Biochemist: A tyrosine on a loop stands out at this site on TsaE, a tRNA threonylcarbamoyladenosine biosynthesis protein from a gammaproteobacterium. Nearby are a helical isoleucine and several glutamates.

The target is: MKIFLKDPDATADFGIKISKLISDSNNNVIEIHLVGELGAGKTFLTKSILNSLGWHGIVKSPTYTLCDEYETEDILFLHVDLYRLADVSEIQILDLDRPSEKVKVIIIEWPEIIGDSRTFDLKVSLSYKGDGREALLENKLLNR

The starting 77-residue minibinder is: SSALEILKRARAVYRRSLRQLKERLGEVRRKMFENEEEGEDEEEQRRLRREYKELFEQILETNALLADVWAGIEALQ

Computed backbone of the complex, before any changes:
Amino acid sequence: MKIFLKDPDATADFGIKISKLISDSNNNVIEIHLVGELGAGKTFLTKSILNSLGWHGIVKSPTYTLCDEYETEDILFLHVDLYRLADVSEIQILDLDRPSEKVKVIIIEWPEIIGDSRTFDLKVSLSYKGDGREALLENKLLNR
Amino acid sequence: SSALEILKRARAVYRRSLRQLKERLGEVRRKMFENEEEGEDEEEQRRLRREYKELFEQILETNALLADVWAGIEALQ
Repeated sequence: MKIFLKDPDATADFGIKISKLISDSNNNVIEIHLVGELGAGKTFLTKSILNSLGWHGIVKSPTYTLCDEYETEDILFLHVDLYRLADVSEIQILDLDRPSEKVKVIIIEWPEIIGDSRTFDLKVSLSYKGDGREALLENKLLNR
Repeated sequence: SSALEILKRARAVYRRSLRQLKERLGEVRRKMFENEEEGEDEEEQRRLRREYKELFEQILETNALLADVWAGIEALQ
């Protein structure tokens, strides 16, 4: 699905749409891949998704830590940024697939760095288009 | 059961330890990138690489312990 995002408000609305896809799913783990150039809006979209699912604190891209964790009463968020990944073996320490008593939402920025080693439930590709952005959503969630 | 409560306490301890180790690892990674960009001090870079390796190994070990504790909790529930 392609959608034009004319301004930041449109990107925020798109984040709300993604959050509804997550909430309507019966999956205990949802993995989201965000692809796009620097400044394309990946972290802004991540903030909108997290805010819509109940996280209202600070959200920054975890470029040096590779993964920041946020937790609500119901959801564990793993916000991953692989931009500065030095070696693929560093993924091991993130332990993204560890068990959780809460629904786990994994959001990976720059997933292309690790190729096909992980699969996604949702993939958003953000690109520049005119004065705005174009989003391509690939949705693999089984429940609608 | 007291066994389940012991395991849950161990899980909490390992989670806290992991959080601290990952925070320190992030600080070490930041310093390694800054040192490389600002004109590399070879002695400092070697010290940072040693600390990184030690933290990496401690995190992997703690992840494994936490996985064992989690498996034990699941078996008792």

How should I read the comparisons?

Structural biologist: Structures and outcomes alike are computed, with each effect resting on a score for the modelled interface rather than a measurement. Every change is made in the binder and judged against the baseline, the best design so far.

Biochemist: Take p.Phe33Gly/p.Tyr52Arg. In the binder's first helix, Phe33 lies against target Tyr64 and Arg84; in its second, Tyr52 hydrogen-bonds to and rests on target Glu90.

Structural biologist: Predicted binding is weaker, and no reliable pose emerges. Glycine removes a packing ring and tends to loosen helices, but either change could be responsible.

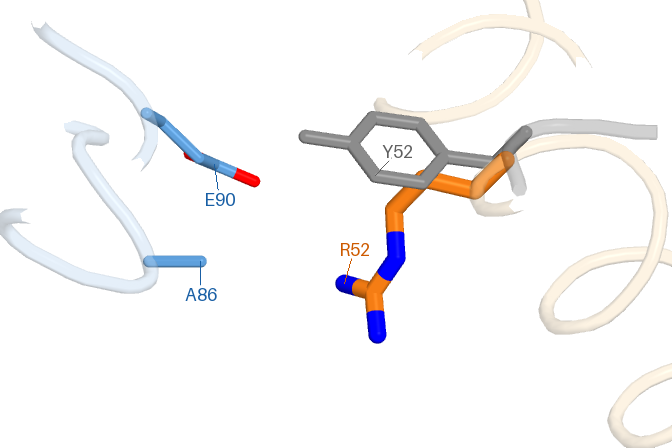
Binder p.Tyr52Arg near target Ala86 and Glu90, with the old side chain gray, the new one orange and target residues blue. Dashes in these pictures mark polar contacts in a single prediction; some don't hold up in repeat predictions, and the text doesn't count them.

Biochemist: What about p.Arg11His/p.Phe56Glu? Arg11 forms a salt bridge with target Glu101, and Phe56 covers target Ser89, Glu90 and Ile93.

Structural biologist: This ranks far worse, with the binder's placement uncertain. A carboxylate probably suits neither greasy Ile93 nor acidic Glu90, and mostly neutral histidine is a poor salt-bridge partner.

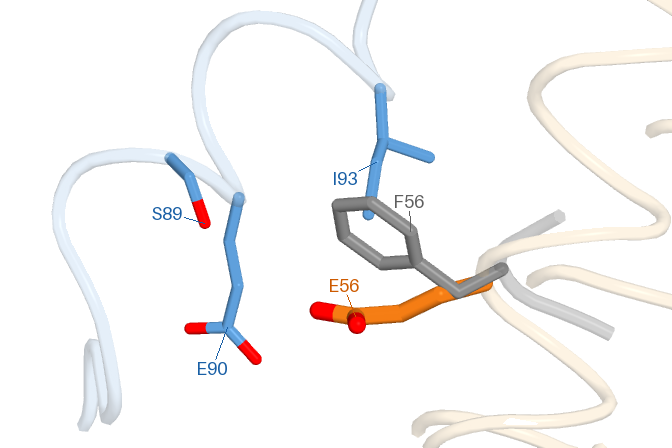
Binder p.Phe56Glu beside target Ser89, Glu90 and Ile93.

Biochemist: And p.Thr62Ile, where the second-helix threonine has no consistent target contact?

Structural biologist: The score is essentially unchanged. Isoleucine makes no lasting contact either, so the threonine stays.

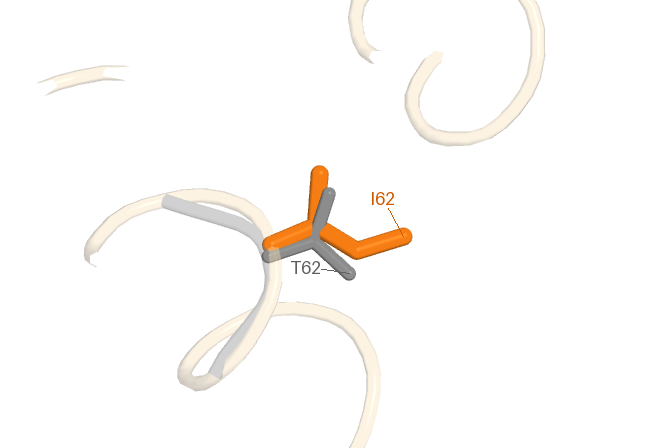
Binder p.Thr62Ile, with no target residue near enough to draw.

Biochemist: Next is p.Arg29Leu/p.Ile59Leu. Arg29 hydrogen-bonds to the target backbone at Tyr64 and Arg84, leans on target Leu66 and pairs with Glu90. Binder Ile59 touches target Ile93.

Structural biologist: The pair is predicted to destabilize the complex greatly, leaving no dependable pose. Leucine cannot supply arginine's polar bonds, the likelier cause, though the change at 59 may contribute.

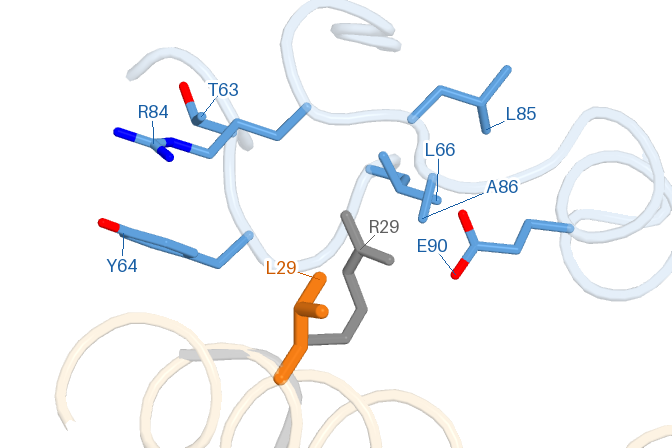
Binder p.Arg29Leu, overlaid on the earlier pose, near target Tyr64, Leu66, Arg84 and Glu90.

Biochemist: How does p.Asn63Glu/p.Trp70Glu fare? Asn63 sits against target Asp95, and Trp70 spreads over the target's Pro99, Ser100 and Glu101.

Structural biologist: It is far inferior by the score, and the model cannot place it reliably. Both glutamates would face acidic residues, so repulsion plausibly compounds the loss of the ring.

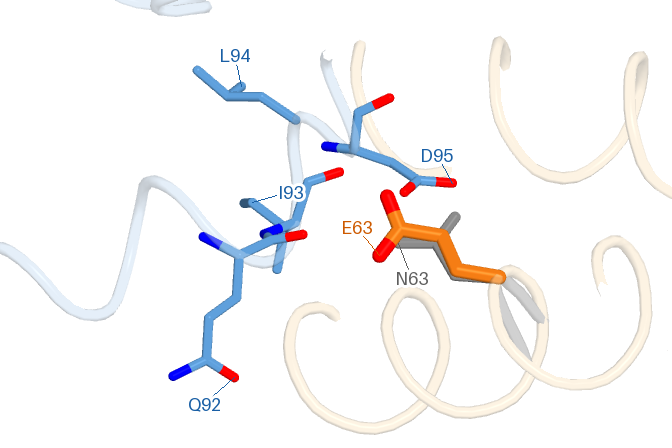
Binder p.Asn63Glu, overlaid on the earlier pose, near target Gln92 through Asp95.

Biochemist: Consider p.Lys8Tyr/p.Asn63Gln. Lys8 has no regular partner, while Asn63 again starts against target Asp95.

Structural biologist: It ranks about level, so neither change is kept. Tyr8 grazes target Glu101. Gln63 keeps Asp95 and adds packing on Ile93, whose backbone now hydrogen-bonds to both it and binder Lys22. Extra contacts evidently need not bring a gain.

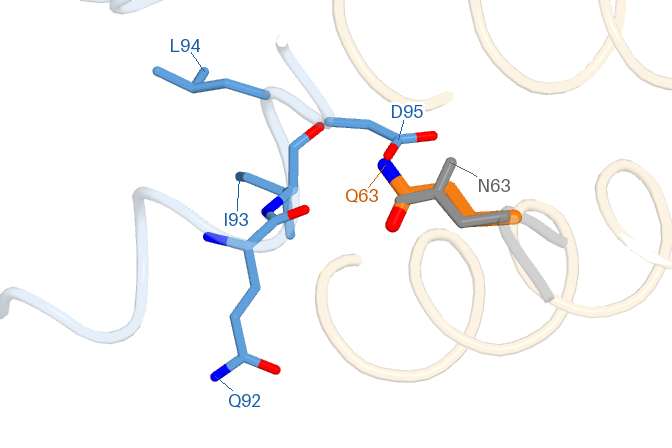
Binder p.Asn63Gln beside target Gln92, Ile93, Leu94 and Asp95.

Biochemist: What does p.Trp70Ile do alone, replacing the ring over the target's Pro99 to Glu101 loop?

Structural biologist: Predicted binding is much weaker, with no trustworthy pose. Since isoleucine is hydrophobic too, I infer that this loop needs the broad, flat face of tryptophan.

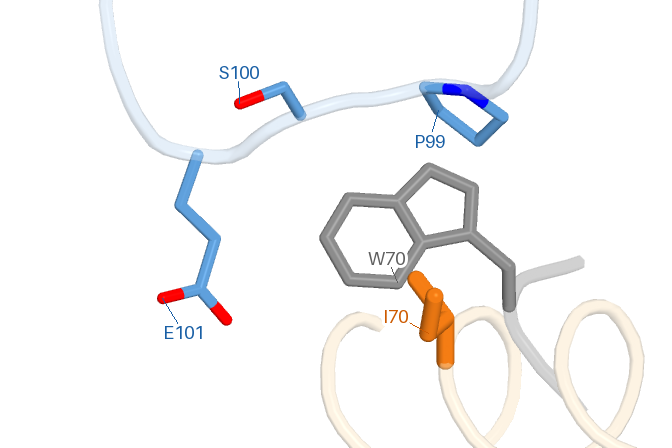
Binder p.Trp70Ile beside target Pro99, Ser100 and Glu101.

Biochemist: Then p.Phe33Asn/p.Asn63Trp, altering the binder's contacts with Tyr64 and Arg84 at one spot and Asp95 at another?

Structural biologist: That is computed to be highly unfavorable, and the docking is uncertain. Asparagine may cover too little at 33, or tryptophan may crowd 63; the pairing cannot separate them.

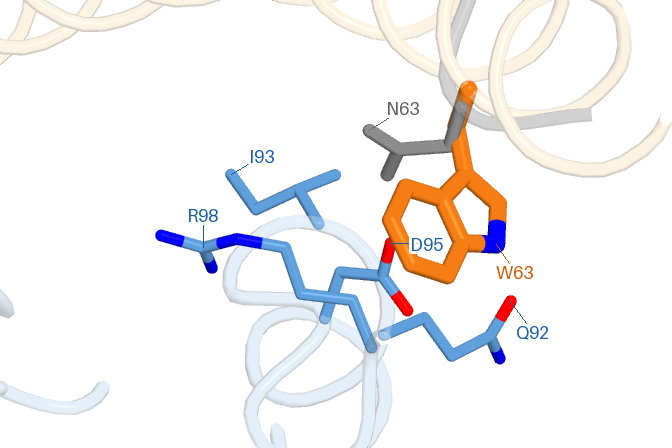
Binder p.Asn63Trp, overlaid on the earlier pose, near target Gln92, Ile93, Asp95 and Arg98.

Biochemist: Now p.Lys22Arg/p.Leu25Phe, both in the first helix. Lys22 pairs with target Glu69, close to the like-charged Arg98, and Leu25 only brushes target Ile93.

Structural biologist: Predicted binding is stronger, and this becomes the baseline. Arg22 keeps those charged neighbors and adds a hydrogen bond to the Ile93 backbone, while Phe25 packs against Ile93. Binder Tyr52 loses its packing on Glu90. Gripping both the backbone and side chain of Ile93 may explain the gain, though neither change earns the credit alone.

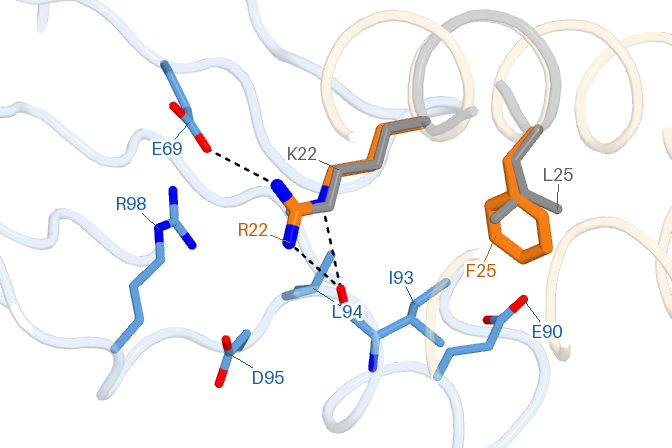
Binder p.Lys22Arg/p.Leu25Phe near target Glu69, Ile93, Leu94 and Arg98.

Biochemist: What of p.Arg30Trp/p.Glu74Pro? Arg30 rests on target Tyr64, and Glu74 skims target Pro99.

Structural biologist: The design ranks worse. Trp30 still meets Tyr64, Pro74 has no steady partner, and binder Arg15 gains a salt bridge to Glu101. Those contacts explain little, but proline may disrupt the second helix.

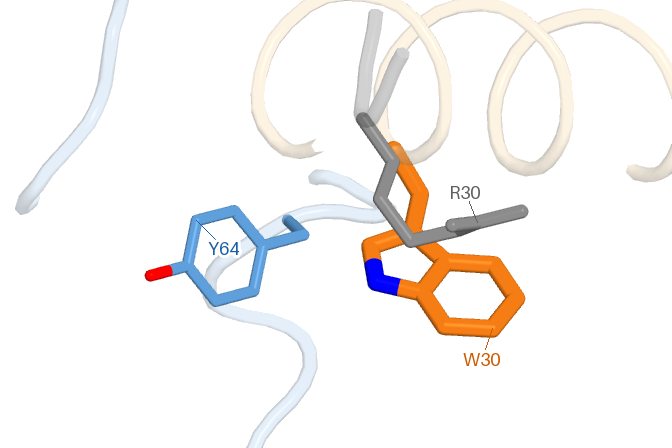
Binder p.Arg30Trp beside target Tyr64.

Biochemist: And p.Arg29His alone, at the arginine linking the target's Tyr64 and Arg84 backbone with Leu66 and Glu90?

Structural biologist: It is computed to be unfavorable. Histidine keeps the backbone bonds and packs on Tyr64, Leu66 and Arg84, but the Glu90 salt bridge goes, as does the one between binder Glu37 and Arg84. Despite some new packing nearby, arginine's reach and charge appear to matter.

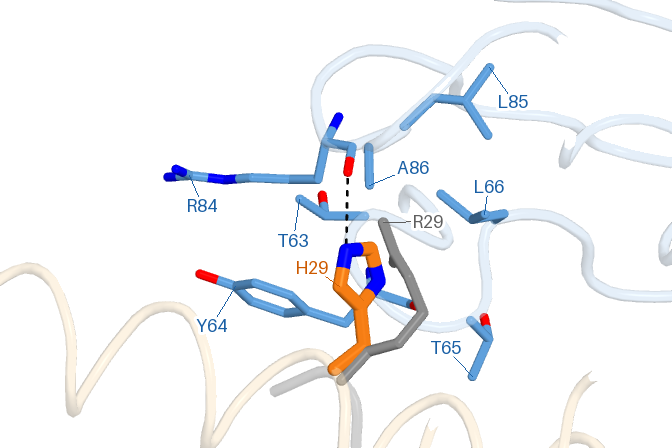
Binder p.Arg29His near target Tyr64, Leu66 and Arg84.

Biochemist: How about p.Phe25Leu/p.Phe56Met? Both rings contact target Ile93, and Phe56 also reaches Ser89 and Glu90.

Structural biologist: By the score it is far inferior. Leu25 hardly reaches Ile93, Met56 loses Ser89, and Glu101 swaps binder Arg11 for Arg15 as its salt-bridge partner. Thinner aromatic cover over the target helix is the likely cost, with each change's share unknown.

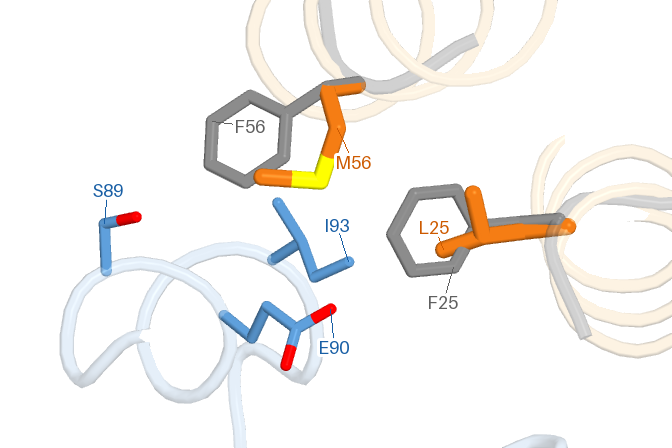
Binder p.Phe25Leu/p.Phe56Met beside target Ser89, Glu90 and Ile93.

Biochemist: Take p.Arg22Glu/p.Tyr52Ala. Arg22 bonds to target Glu69 and the Ile93 backbone, and Tyr52 hydrogen-bonds to target Glu90.

Structural biologist: Predicted binding is far weaker, without a credible pose. Glutamate would probably repel Glu69, and alanine has no hydroxyl to offer Glu90.

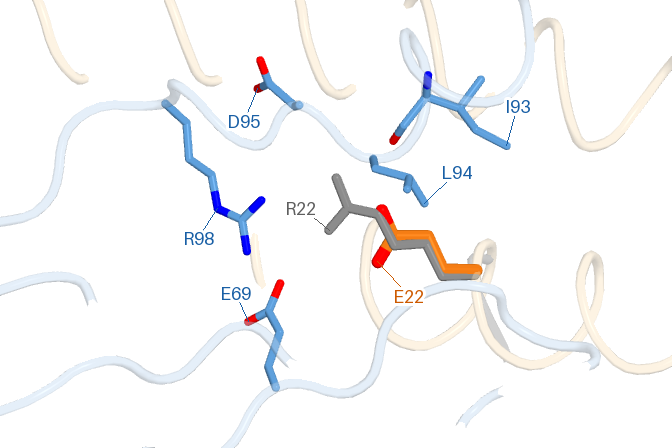
Binder p.Arg22Glu, overlaid on the earlier pose, near target Glu69, Ile93 and Arg98.

Biochemist: What happens with p.Arg46Ala, at a second-helix arginine that has no stable target contact?

Structural biologist: The ranking holds about steady, and the baseline stands. Alanine also stays clear of the target, and renewed packing of binder Tyr52 on Glu90 brings no evident benefit.

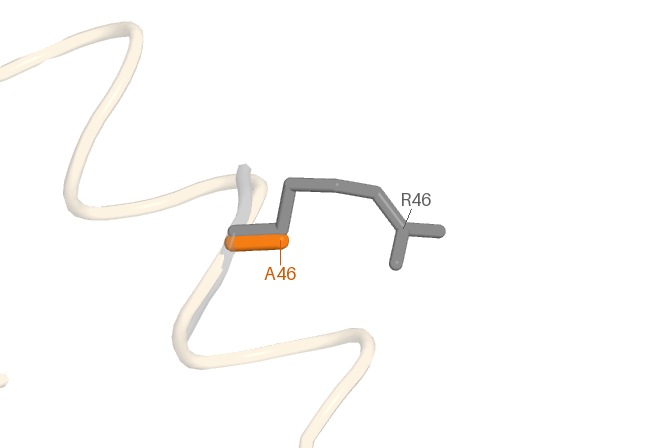
Binder p.Arg46Ala, with no target residue in drawing range.

Biochemist: And p.Leu66His? The binder's own Leu66, on the same helix, has no stable target contact either.

Structural biologist: It is predicted to stabilize the complex and joins the baseline. His66 finds no steady partner itself, yet binder Arg19 gains salt bridges to target Glu69 and Glu71, and Arg11 packs on Glu101. The effect seems indirect, perhaps a shift in how the helices sit; the contacts do not reveal how it arises.

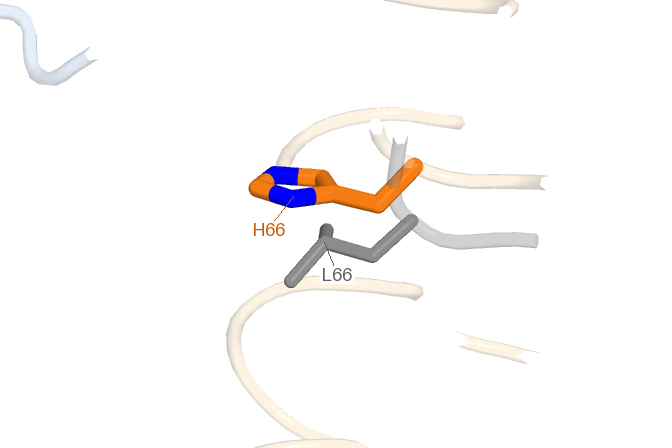
Binder p.Leu66His, with no target residue close enough to show.

Biochemist: Now p.Tyr52Trp. In this baseline, Tyr52 both hydrogen-bonds to and lies against target Glu90.

Structural biologist: It ranks worse. Tryptophan preserves both interactions, but binder Phe56 loses Glu90 and Arg29 loses a hydrogen bond to the target's Thr63 backbone. The larger ring may be nudging its neighbors out of place.

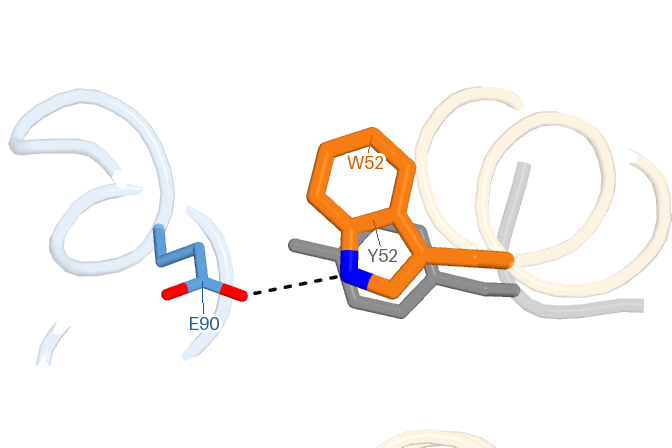
Binder p.Tyr52Trp beside target Glu90.

Biochemist: What about p.Asn63Tyr? Asn63 here touches target Asp95 and hydrogen-bonds to the Gln92 backbone.

Structural biologist: The change is computed to be strongly unfavorable. Tyr63 packs on Ile93 and Asp95 and bonds to the Ile93 backbone instead, while binder Arg22 loses its bond there. Gln63 shares that backbone with Lys22 in the earlier design, so the ring's bulk is the likely trouble.

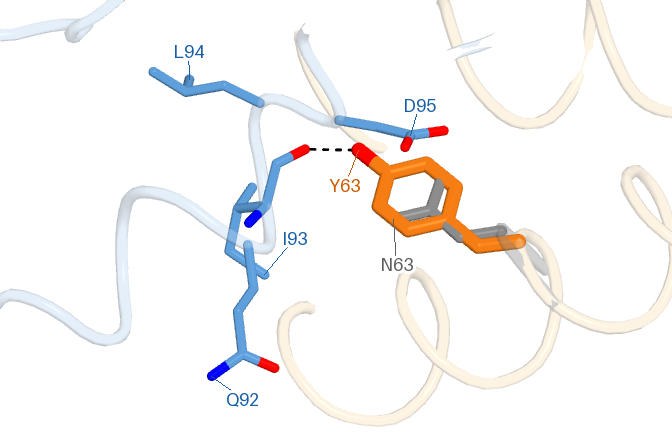
Binder p.Asn63Tyr near target Gln92, Ile93 and Asp95.

Biochemist: Consider p.Arg22Val/p.Glu37Ile. Arg22 engages target Glu69, the Ile93 backbone and now Leu94; Glu37 hydrogen-bonds to target Tyr64.

Structural biologist: This is predicted to destabilize the complex severely. Val22 just grazes Ile93, and Ile37 has no lasting contact. Binder Arg15 picks up Glu69, but Arg19 loses it, Phe56 leaves Glu90 and Asn63 releases Gln92. Removing these polar side chains seems to unsettle the wider interface.

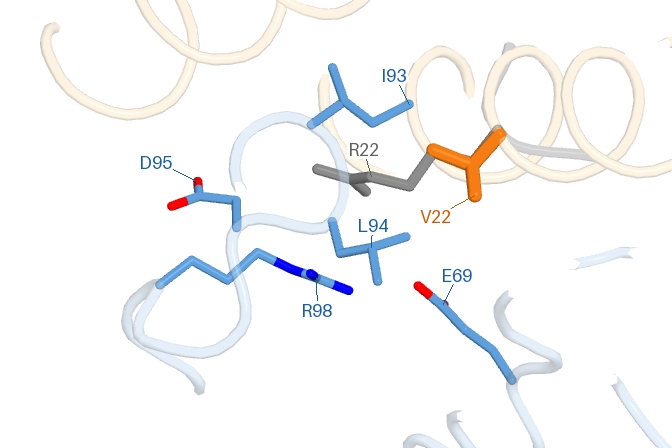
Binder p.Arg22Val near target Glu69, Ile93, Leu94 and Arg98.

Biochemist: And p.Arg22Ala by itself, at that same link to Glu69, Ile93 and Leu94?

Structural biologist: Predicted binding is much weaker, and no convincing pose remains. This isolates position 22, which apparently needs a long, positive side chain despite nearby target Arg98.

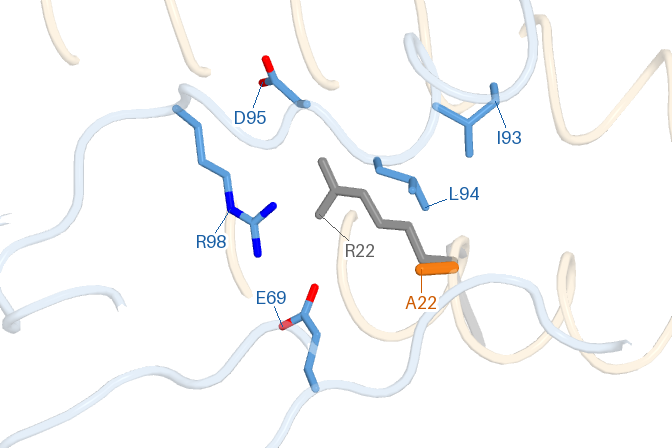
Binder p.Arg22Ala, overlaid on the earlier pose, near target Glu69, Ile93, Leu94 and Arg98.

Biochemist: Which design comes out best overall?

Structural biologist: The one carrying p.Lys22Arg/p.Leu25Phe/p.Leu66His. It ranks far better than the start and has a confidently predicted interface.

Its sequence is: SSALEILKRARAVYRRSLRQLRERFGEVRRKMFENEEEGEDEEEQRRLRREYKELFEQILETNALHADVWAGIEALQ

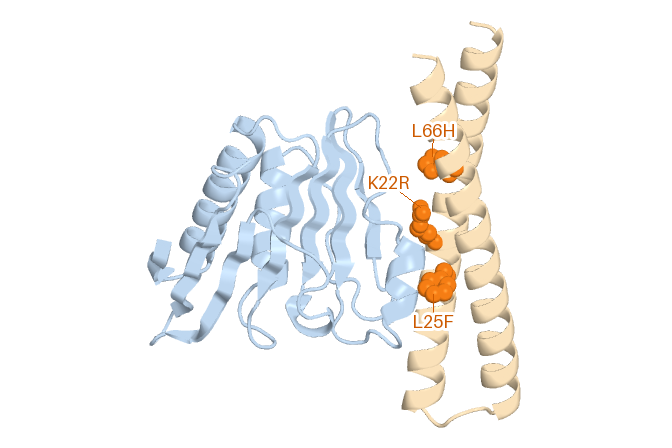
The final complex, with the target pale blue, the binder pale orange and side chains differing from the start as orange spheres.

Biochemist: So what does this target want from a binder?

Structural biologist: The predictions favor hydrophobic cover around target Ile93, supplied by binder Phe25, Phe56, Ile59 and Leu60, and a broad Trp70 across the Pro99 loop. They favor long, positive side chains facing the glutamates, above all Arg22 at Glu69 and Arg29 at Glu90, both of which also bond to target backbone. Binder Arg11, Arg15 and Arg19 extend that charge pairing. Tyr52 suits Glu90, position 63 suits a modest amide, and His66 helps, apparently indirectly. Phe33 covers Tyr64 and Arg84, though its importance is inferred only from paired changes.

They disfavor shortening the side chains at 22, 29 or 70, and larger rings at 52 or 63. Paired changes also argue against acids facing the target's acids, glycine or proline within the helices, and giving up the aromatic rings around Ile93.